Target, elongation factor P hydroxylase: MVHQYQDLINIFNRTFAERYQTRLVLGDDEPIYLPADDSMPYHRIIFAHGFYASALHEIAHWCVAGPERRLLEDFGYWYEPDGRTREVQAAFEQVEIRPQAYEWILSVSAGFPFSVSCDNLNGEFEPDRLQFMHKVHHEVMQIIEQGLPERVALLADELRTFYQTEPLSPALFVVK

Starting nanobody (numbered sequentially, not by an antibody scheme): EVQLVESGGGLVQAGGSLRLSCVASGIGANLFVAAWYRQPPGNERDWVATIQDDILNYADSVKGRFTVSRDNAKNTLYLQMNSLEPEDTATYYCWDFQKGIWGQGTLVTVSS

Predicted complex (target, then binder):
């Protein structure tokens, strides 16, 4: 199965352009969310570098953002290239649990491999990564049991139809 | 450009309450994804609570006693602290995840 970001753009836009006045757009070096204005009547999720995973990541963050936040420019979370303090890293992980749970659900729906992102971990990498992965996995299990939020559900259904993947179930989400 | 200013700290007896405020100002300032931290004297800064749009999370040590809320019209984040203990003595800081900035902190001293 070949994953091309152009297909993801078409699927996203078909799903959300009218319902949420929002389009997925390929950008250059930096991701950004831009609200609609007089010259551009659609909100834009702009992903960087043309990677399929990058687009899913930005979509997942968009799915977390509430209606008031979606009316503003959003450059994403602050990034510190050479590591953050342990306390800031822990908070970053906490605010990444829900978006990465959505990203995992969308990835599985597309038949695309998922890996957690724990950028700039201080200390031992493998134990901290596994701990974070278990937290994201737990969140996925809760979401599946309680019901997918609307934007995640809509896109997951469209991805499953396009890529002909199995209906979502807990067994599809394996911690490795 | 964007600044966070905490206020509301002070001296309080154990069992008492305080409400801290964090006001964000400047172009593009908001507190949709933000956190409270605290730094006890002589220790590292500890996470207290996070708000991410409508998602709230608390450290185990404060769960049930502290409440985070946000007033978008005032661009202000609140920390309501109840049933204060001497161990809650710290400088409390506001953190903005989008701009990566700290406030200057407000000191809370809980006496026994």
């Amino acid at each position: 199965m070949v994953h091309q970001y152009q297909d993801l753009i078409n699927i996203f836009n078909r799903t959300f352009a009218e319902r949420y006045q929002t389009r997925l757009v390929l950008g250059d070096d930096e991701p950004i969310y831009l609200p609609a204005d007089d010259s551009m009547p659609y909100h834009r999720i702009i992903f960087a570098h043309g990677f399929y995973a990058s687009a899913l990541h930005e979509i997942a963050h968009w799915c977390v953002a509430g209606p008031e936040r979606r009316l503003l420019e959003d450059f994403g979370y602050w990034y510190e290239p050479d590591g953050r303090t342990r306390e800031v890293q822990a908070a970053f992980e906490q605010v990444e649990i829900r978006p990465q749970a959505y990203e995992w659900i969308l990835s599985v729906s597309a038949g695309f491999p998922f890996s957690v992102s724990c950028d700039n971990l201080n200390g031992e990498f493998e134990p901290d990564r596994l701990q974070f992965m278990h937290k994201v996995h737990h969140e996925v299990m809760q979401i599946i049991e309680q019901g997918l939020p609307e934007r995640v559900a809509l896109l997951a259904d469209e991805l499953r139809t396009f890529y002909q993947t199995e209906p979502l179930s807990p067994a599809l989400f394996v911690v490795k | 450009e964007v600044q966070l200013v905490e206020s509301g700290g002070g001296l309080v007896q154990a069992g008492g309450s305080l409400r801290l405020s964090c006001v964000a100002s400047g172009i593009g300032a908001n507190l949709f994804v933000a956190a409270w931290y605290r730094q006890p004297p002589g220790n590292e800064r500890d996470w207290v609570a996070t708000i991410q749009d409508d998602i709230l999370n608390y450290a185990d040590s404060v769960k049930g006693r502290f409440t985070v809320s946000r007033d978008n019209a005032k661009n202000t984040l609140y920390l309501q602290m109840n049933s204060l203990e001497p161990e809650d003595t710290a400088t409390y800081y506001c953190w903005d995840f989008q701009k990566g900035i700290w406030g200057q902190g407000t000191l809370v001293t809980v006496s026994s």

All structures and binding outcomes here are computed predictions, with no affinity measurements behind them.

## Variant 1: V33E

V33E, in the binder's CDR1, ranked far worse than the starting design. The valine had rested against target Y77 and V95, and with glutamate the binder could not be placed reliably. Burying a charge against these largely nonpolar side chains was probably costly.

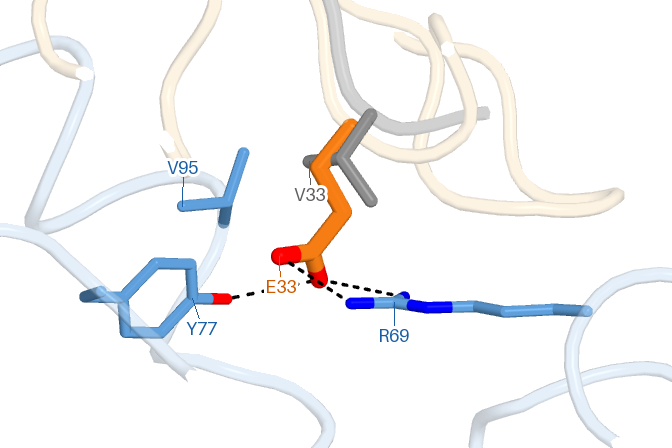
V33E beside target R69, Y77 and V95, with the old side chain gray, the new one orange and target residues blue. Throughout, dashed lines are the polar contacts of just the one model drawn; the text goes by what most predictions agree on, which may be fewer bonds.

## Variant 2: D53I

The CDR2 change D53I was expected to hurt badly. The aspartate had touched target A65, hydrogen-bonded to the G66 backbone and formed a salt bridge with R69. Isoleucine's side chain could supply neither polar interaction, and no dependable complex emerged.

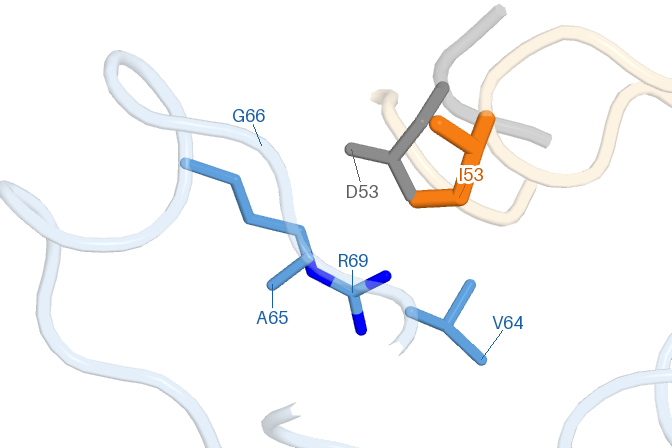
D53I with target V64, A65, G66 and R69.

## Variant 3: D53W

With D53W, the nanobody was expected to be a much weaker binder. Its placement on the target became uncertain. A bulky indole was presumably a poor substitute for a small carboxylate between the target's G66 backbone and R69.

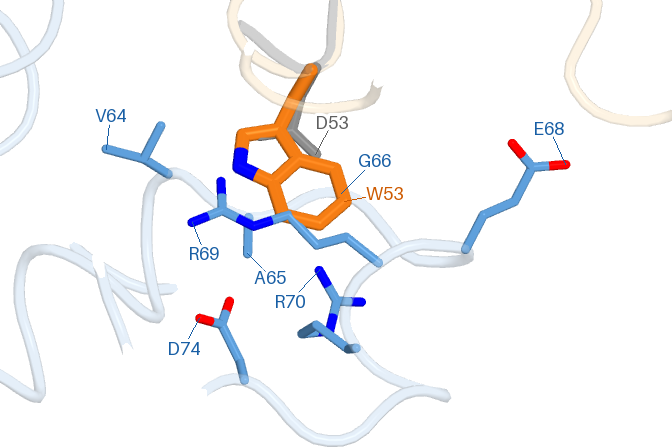
D53W laid onto the earlier design's pose, near target A65, G66 and R69.

## Variant 4: F97A

F97A, in CDR3, ranked better and became the working design. The phenylalanine had contacted target A91, F92 and V95. Alanine kept only V95 of these, but preserved the backbone-to-backbone hydrogen bond with target W78.

Elsewhere, binder D53 settled against target G66 and R69, and binder W95 reached target A91, while binder Y37 lost its hydrogen bond to the target's E87 backbone. Removing the ring may have let the surrounding residues sit closer.

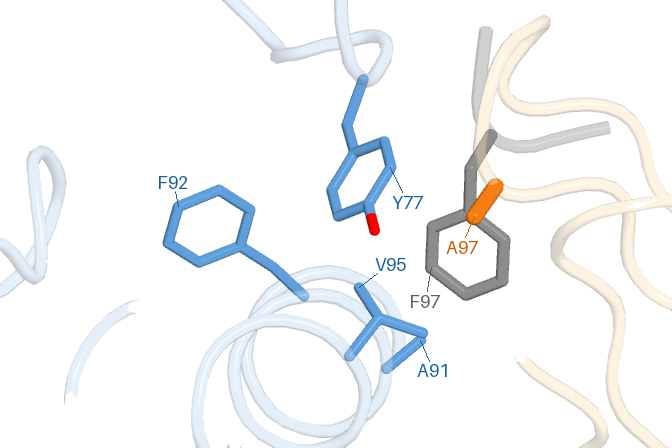
F97A with target Y77, A91, F92 and V95.

## Variant 5: D53W

Tried again, now alongside A97, D53W ranked far below the working design. The binder adopted a different pose, with tryptophan against target R69 and D74. These contacts apparently could not replace the aspartate's salt bridge to R69 and hydrogen bond to G66.

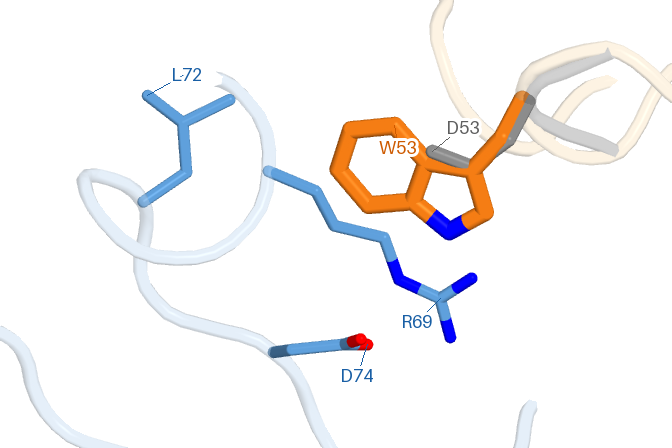
D53W near target R69, L72 and D74, with the old binder laid onto the new pose.

## Variant 6: A97T

A97T was expected to hurt severely. Threonine still touched target V95, but the backbone hydrogen bond to target W78 disappeared, and binder W95 traded target V95 for W78 and V88. Even a small branched side chain seemed enough to disturb the seating of CDR3.

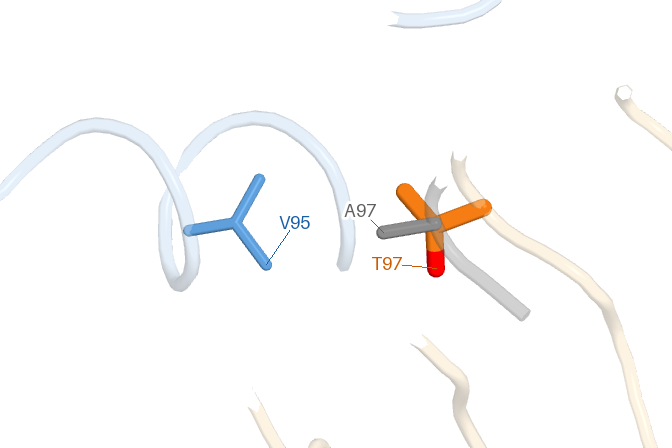
A97T next to target V95.

## Variant 7: Q52Y

In CDR2, Q52Y ranked much worse. Glutamine had hydrogen-bonded to target Y77 and the V95 backbone, whereas tyrosine kept only a nonpolar contact with V95. Binder R45 also lost touch with target E87. The rigid ring may have been too large for this site.

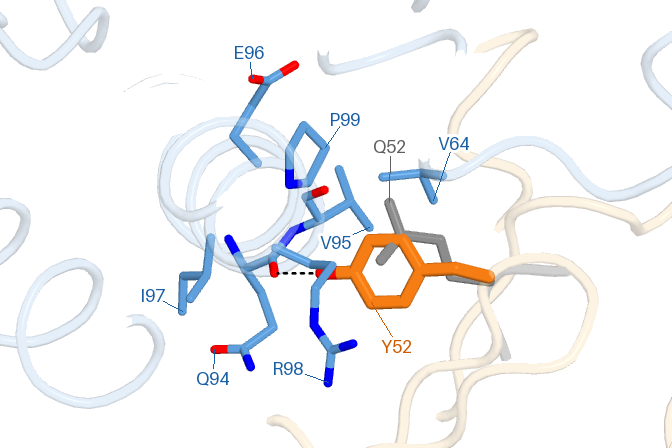
Q52Y with target V64, V95, R98 and P99.

## Variant 8: N57S

N57S was expected to help, and it joined F97A in the working design. The asparagine, in CDR2, had made no persistent contact with the target, and serine only grazed target Q94. So faint a contact did not explain the gain.

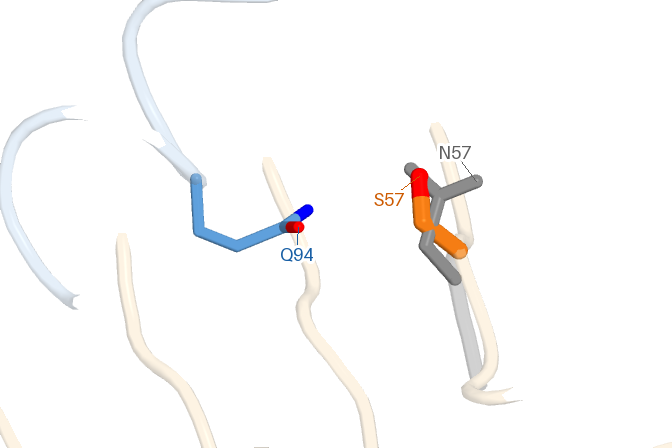
N57S near target Q94.

## Variant 9: Q52L

Q52L ranked about level with the working design and was not kept. Leucine gave up the hydrogen bonds to target Y77 and V95 and instead nestled against V64, V95 and R98, while binder V33 lost contact with target V95. Nonpolar packing appeared to make up for the missing bonds.

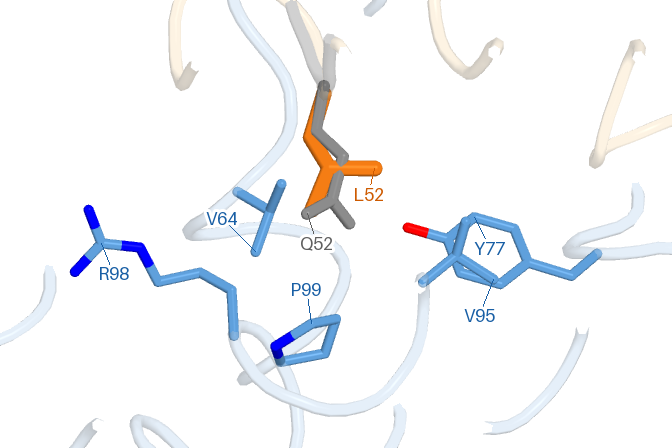
Q52L among target V64, Y77, V95, R98 and P99.

## Variant 10: T50S

A weaker binder was expected from T50S, in CDR2. Threonine had lightly brushed target Q94 and V95, and serine reached only Q94. The missing methyl group may have left a gap, though such marginal contacts offered little explanation.

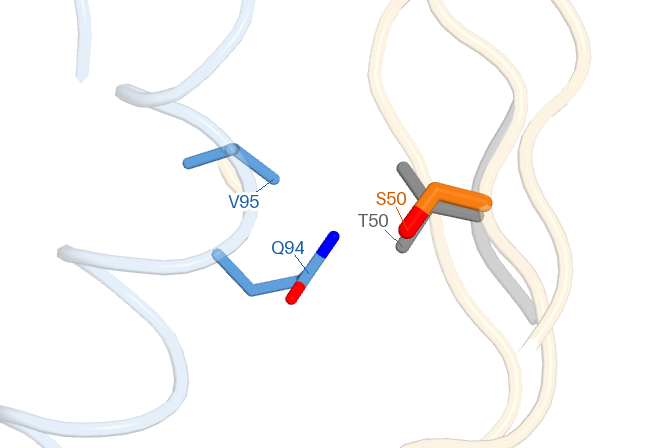
T50S beside target Q94 and V95.

## Variant 11: Q52M

Q52M was expected to make little difference, so glutamine stayed. Methionine exchanged the hydrogen bonds for contacts with target V64, V95 and P99. Together with leucine, it suggested that an uncharged, medium-sized side chain could serve here through either packing or hydrogen bonding.

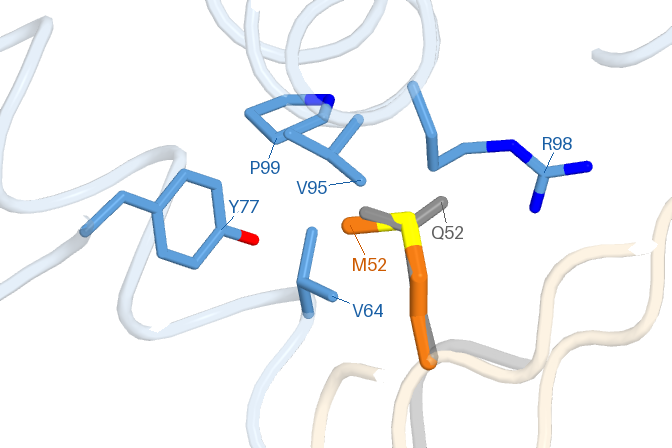
Q52M among target V64, Y77, V95, R98 and P99.

## Variant 12: F32I

The CDR1 change F32I ranked worse. Phenylalanine had spanned target E68, R69 and L72, but isoleucine fell short of L72. Binder Q52 picked up target V64, and binder V33 lost target V95. The broad ring probably covered the leucine and the aliphatic stretches of the charged side chains more fully.

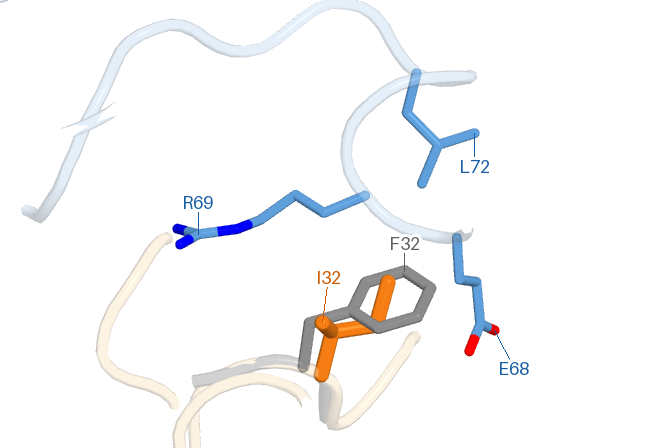
F32I with target E68, R69 and L72.

## Variant 13: Q52D

Q52D was expected to give a far weaker binder. Aspartate kept a hydrogen bond to target Y77 and gained a salt bridge with R69, but lost the bond to the V95 backbone. Unlike leucine and methionine, it added no nonpolar packing in return. Holding a second negative charge next to binder D53 may also have been costly.

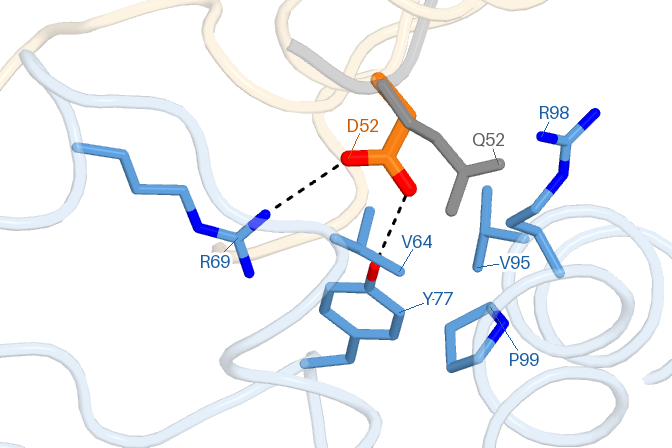
Q52D with target V64, R69, Y77 and V95.

## Variant 14: F32V

F32V ranked far worse than the working design. Valine touched only target R69, leaving both E68 and L72, although binder Q52 again reached target V64. From phenylalanine to isoleucine to valine, rank fell as the side chain shrank, suggesting that coverage of this patch mattered.

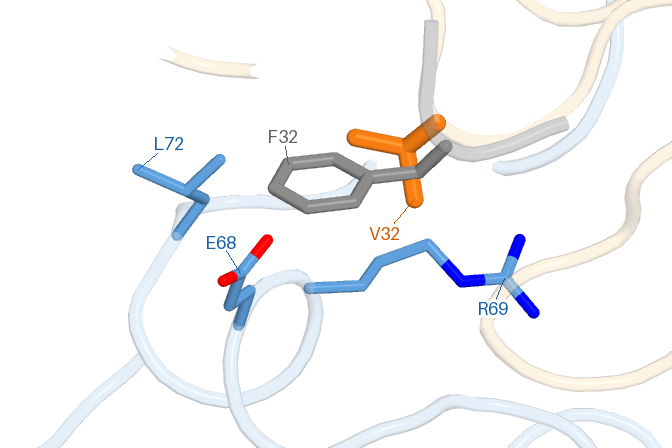
F32V with target E68, R69 and L72.

## Variant 15: D53Q

A large loss of binding was expected from D53Q. No trustworthy pose was found. Glutamine could still form hydrogen bonds, but it was longer than aspartate and lacked the charge to pair with target R69, so polarity alone seemed insufficient.

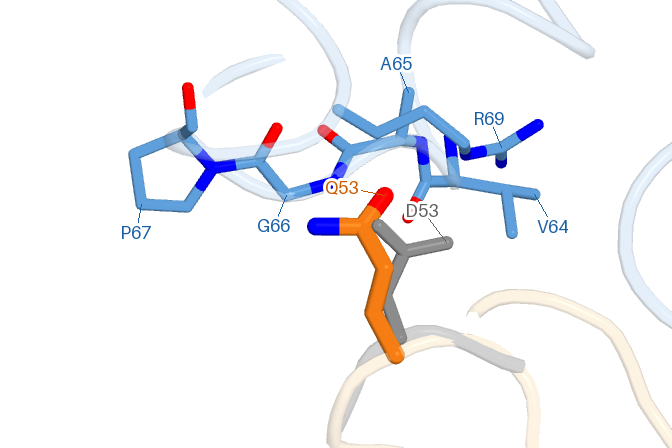
D53Q laid onto the earlier design's pose, near target A65, G66 and R69.

## Variant 16: A97K

A97K was expected to hurt considerably. Lysine lay against target F92 and V95, but the backbone bond to W78 was gone. Binder V33 and Q52 both lost target Y77, and binder Q98 lost its hydrogen bond to target D74.

New contacts formed, including a salt bridge from binder R45 to target E87, without making up the loss. The long, charged side chain had probably pushed the binder away from the target loop spanning D74 to W78.

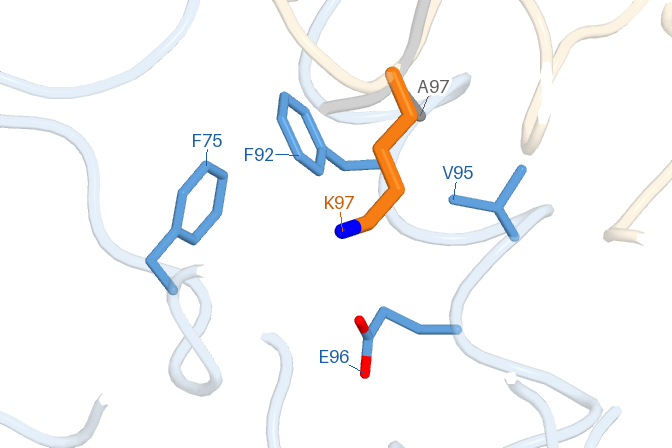
A97K with target F75, F92, V95 and E96.

## Variant 17: A97F

Restoring the original phenylalanine with A97F, this time alongside S57, ranked much worse. The ring touched target A91 and V95, and the W78 backbone bond survived. However, binder W95 lost target A91 and V95, and binder D53 packed less closely with target R69, while binder Q52 gained target V64. The W78 bond alone was evidently not enough, and bulk here seemed to displace neighbouring contacts.

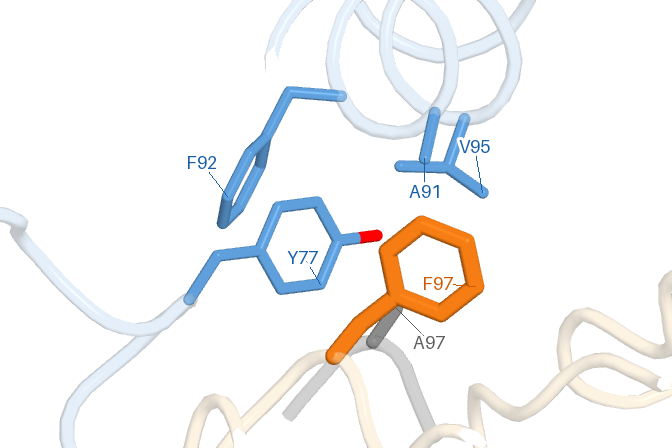
A97F with target Y77, A91, F92 and V95.

## Variant 18: D53F

D53F was expected to be a much weaker binder than the working design. The complex could not be modelled with confidence. Like every other replacement tried here, phenylalanine removed the carboxylate that had engaged both the target's G66 backbone and R69.

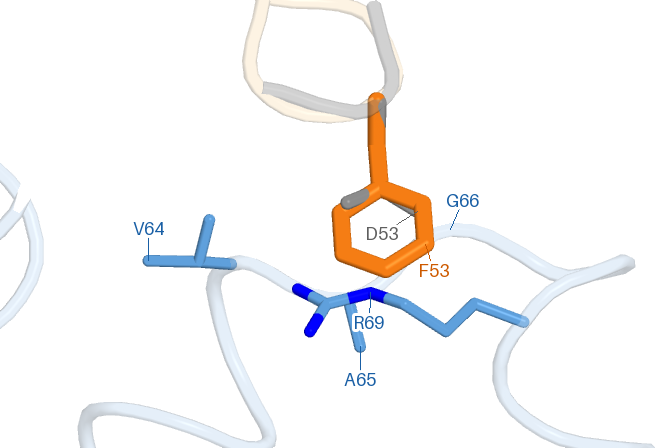
D53F laid onto the earlier design's pose, near target V64, A65, G66 and R69.

## Final design

The best design carried N57S and F97A. It ranked far better than the start, and its interface was predicted with confidence.

Final sequence: EVQLVESGGGLVQAGGSLRLSCVASGIGANLFVAAWYRQPPGNERDWVATIQDDILSYADSVKGRFTVSRDNAKNTLYLQMNSLEPEDTATYYCWDAQKGIWGQGTLVTVSS

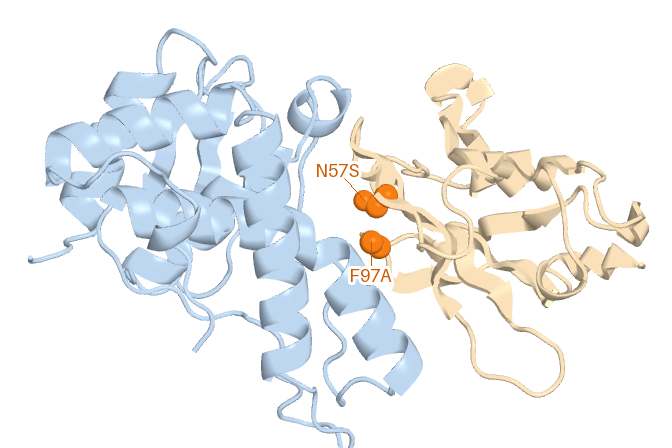
The final complex, with the target pale blue, the binder pale orange and the side chains changed by N57S and F97A as orange spheres.

## What the predictions favored

In CDR1, the predictions favored a large ring at binder position 32 to cover target E68, R69 and L72, and valine over glutamate at 33, against target Y77 and V95. In CDR2, they favored aspartate at 53, paired with target R69 and the G66 backbone. Position 52 accepted uncharged, medium-sized glutamine, leucine or methionine. Threonine at 50 and serine at 57 were preferred, for less clear reasons.

In CDR3, alanine at 97 did best, apparently by preserving the backbone bond to target W78 while leaving room for binder W95 against target A91 and V95. Binder Q98 hydrogen-bonded to target D74 and the W78 backbone. Binder Y37, W47, I55 and N72 met target A91, Q94, R98 and E68, respectively, but like W95 and Q98 they were never varied.

The predictions argued against shrinking binder position 32, putting a negative charge at 33 or 52, placing a bulky ring at 52, giving up the aspartate at 53, or enlarging the side chain at 97.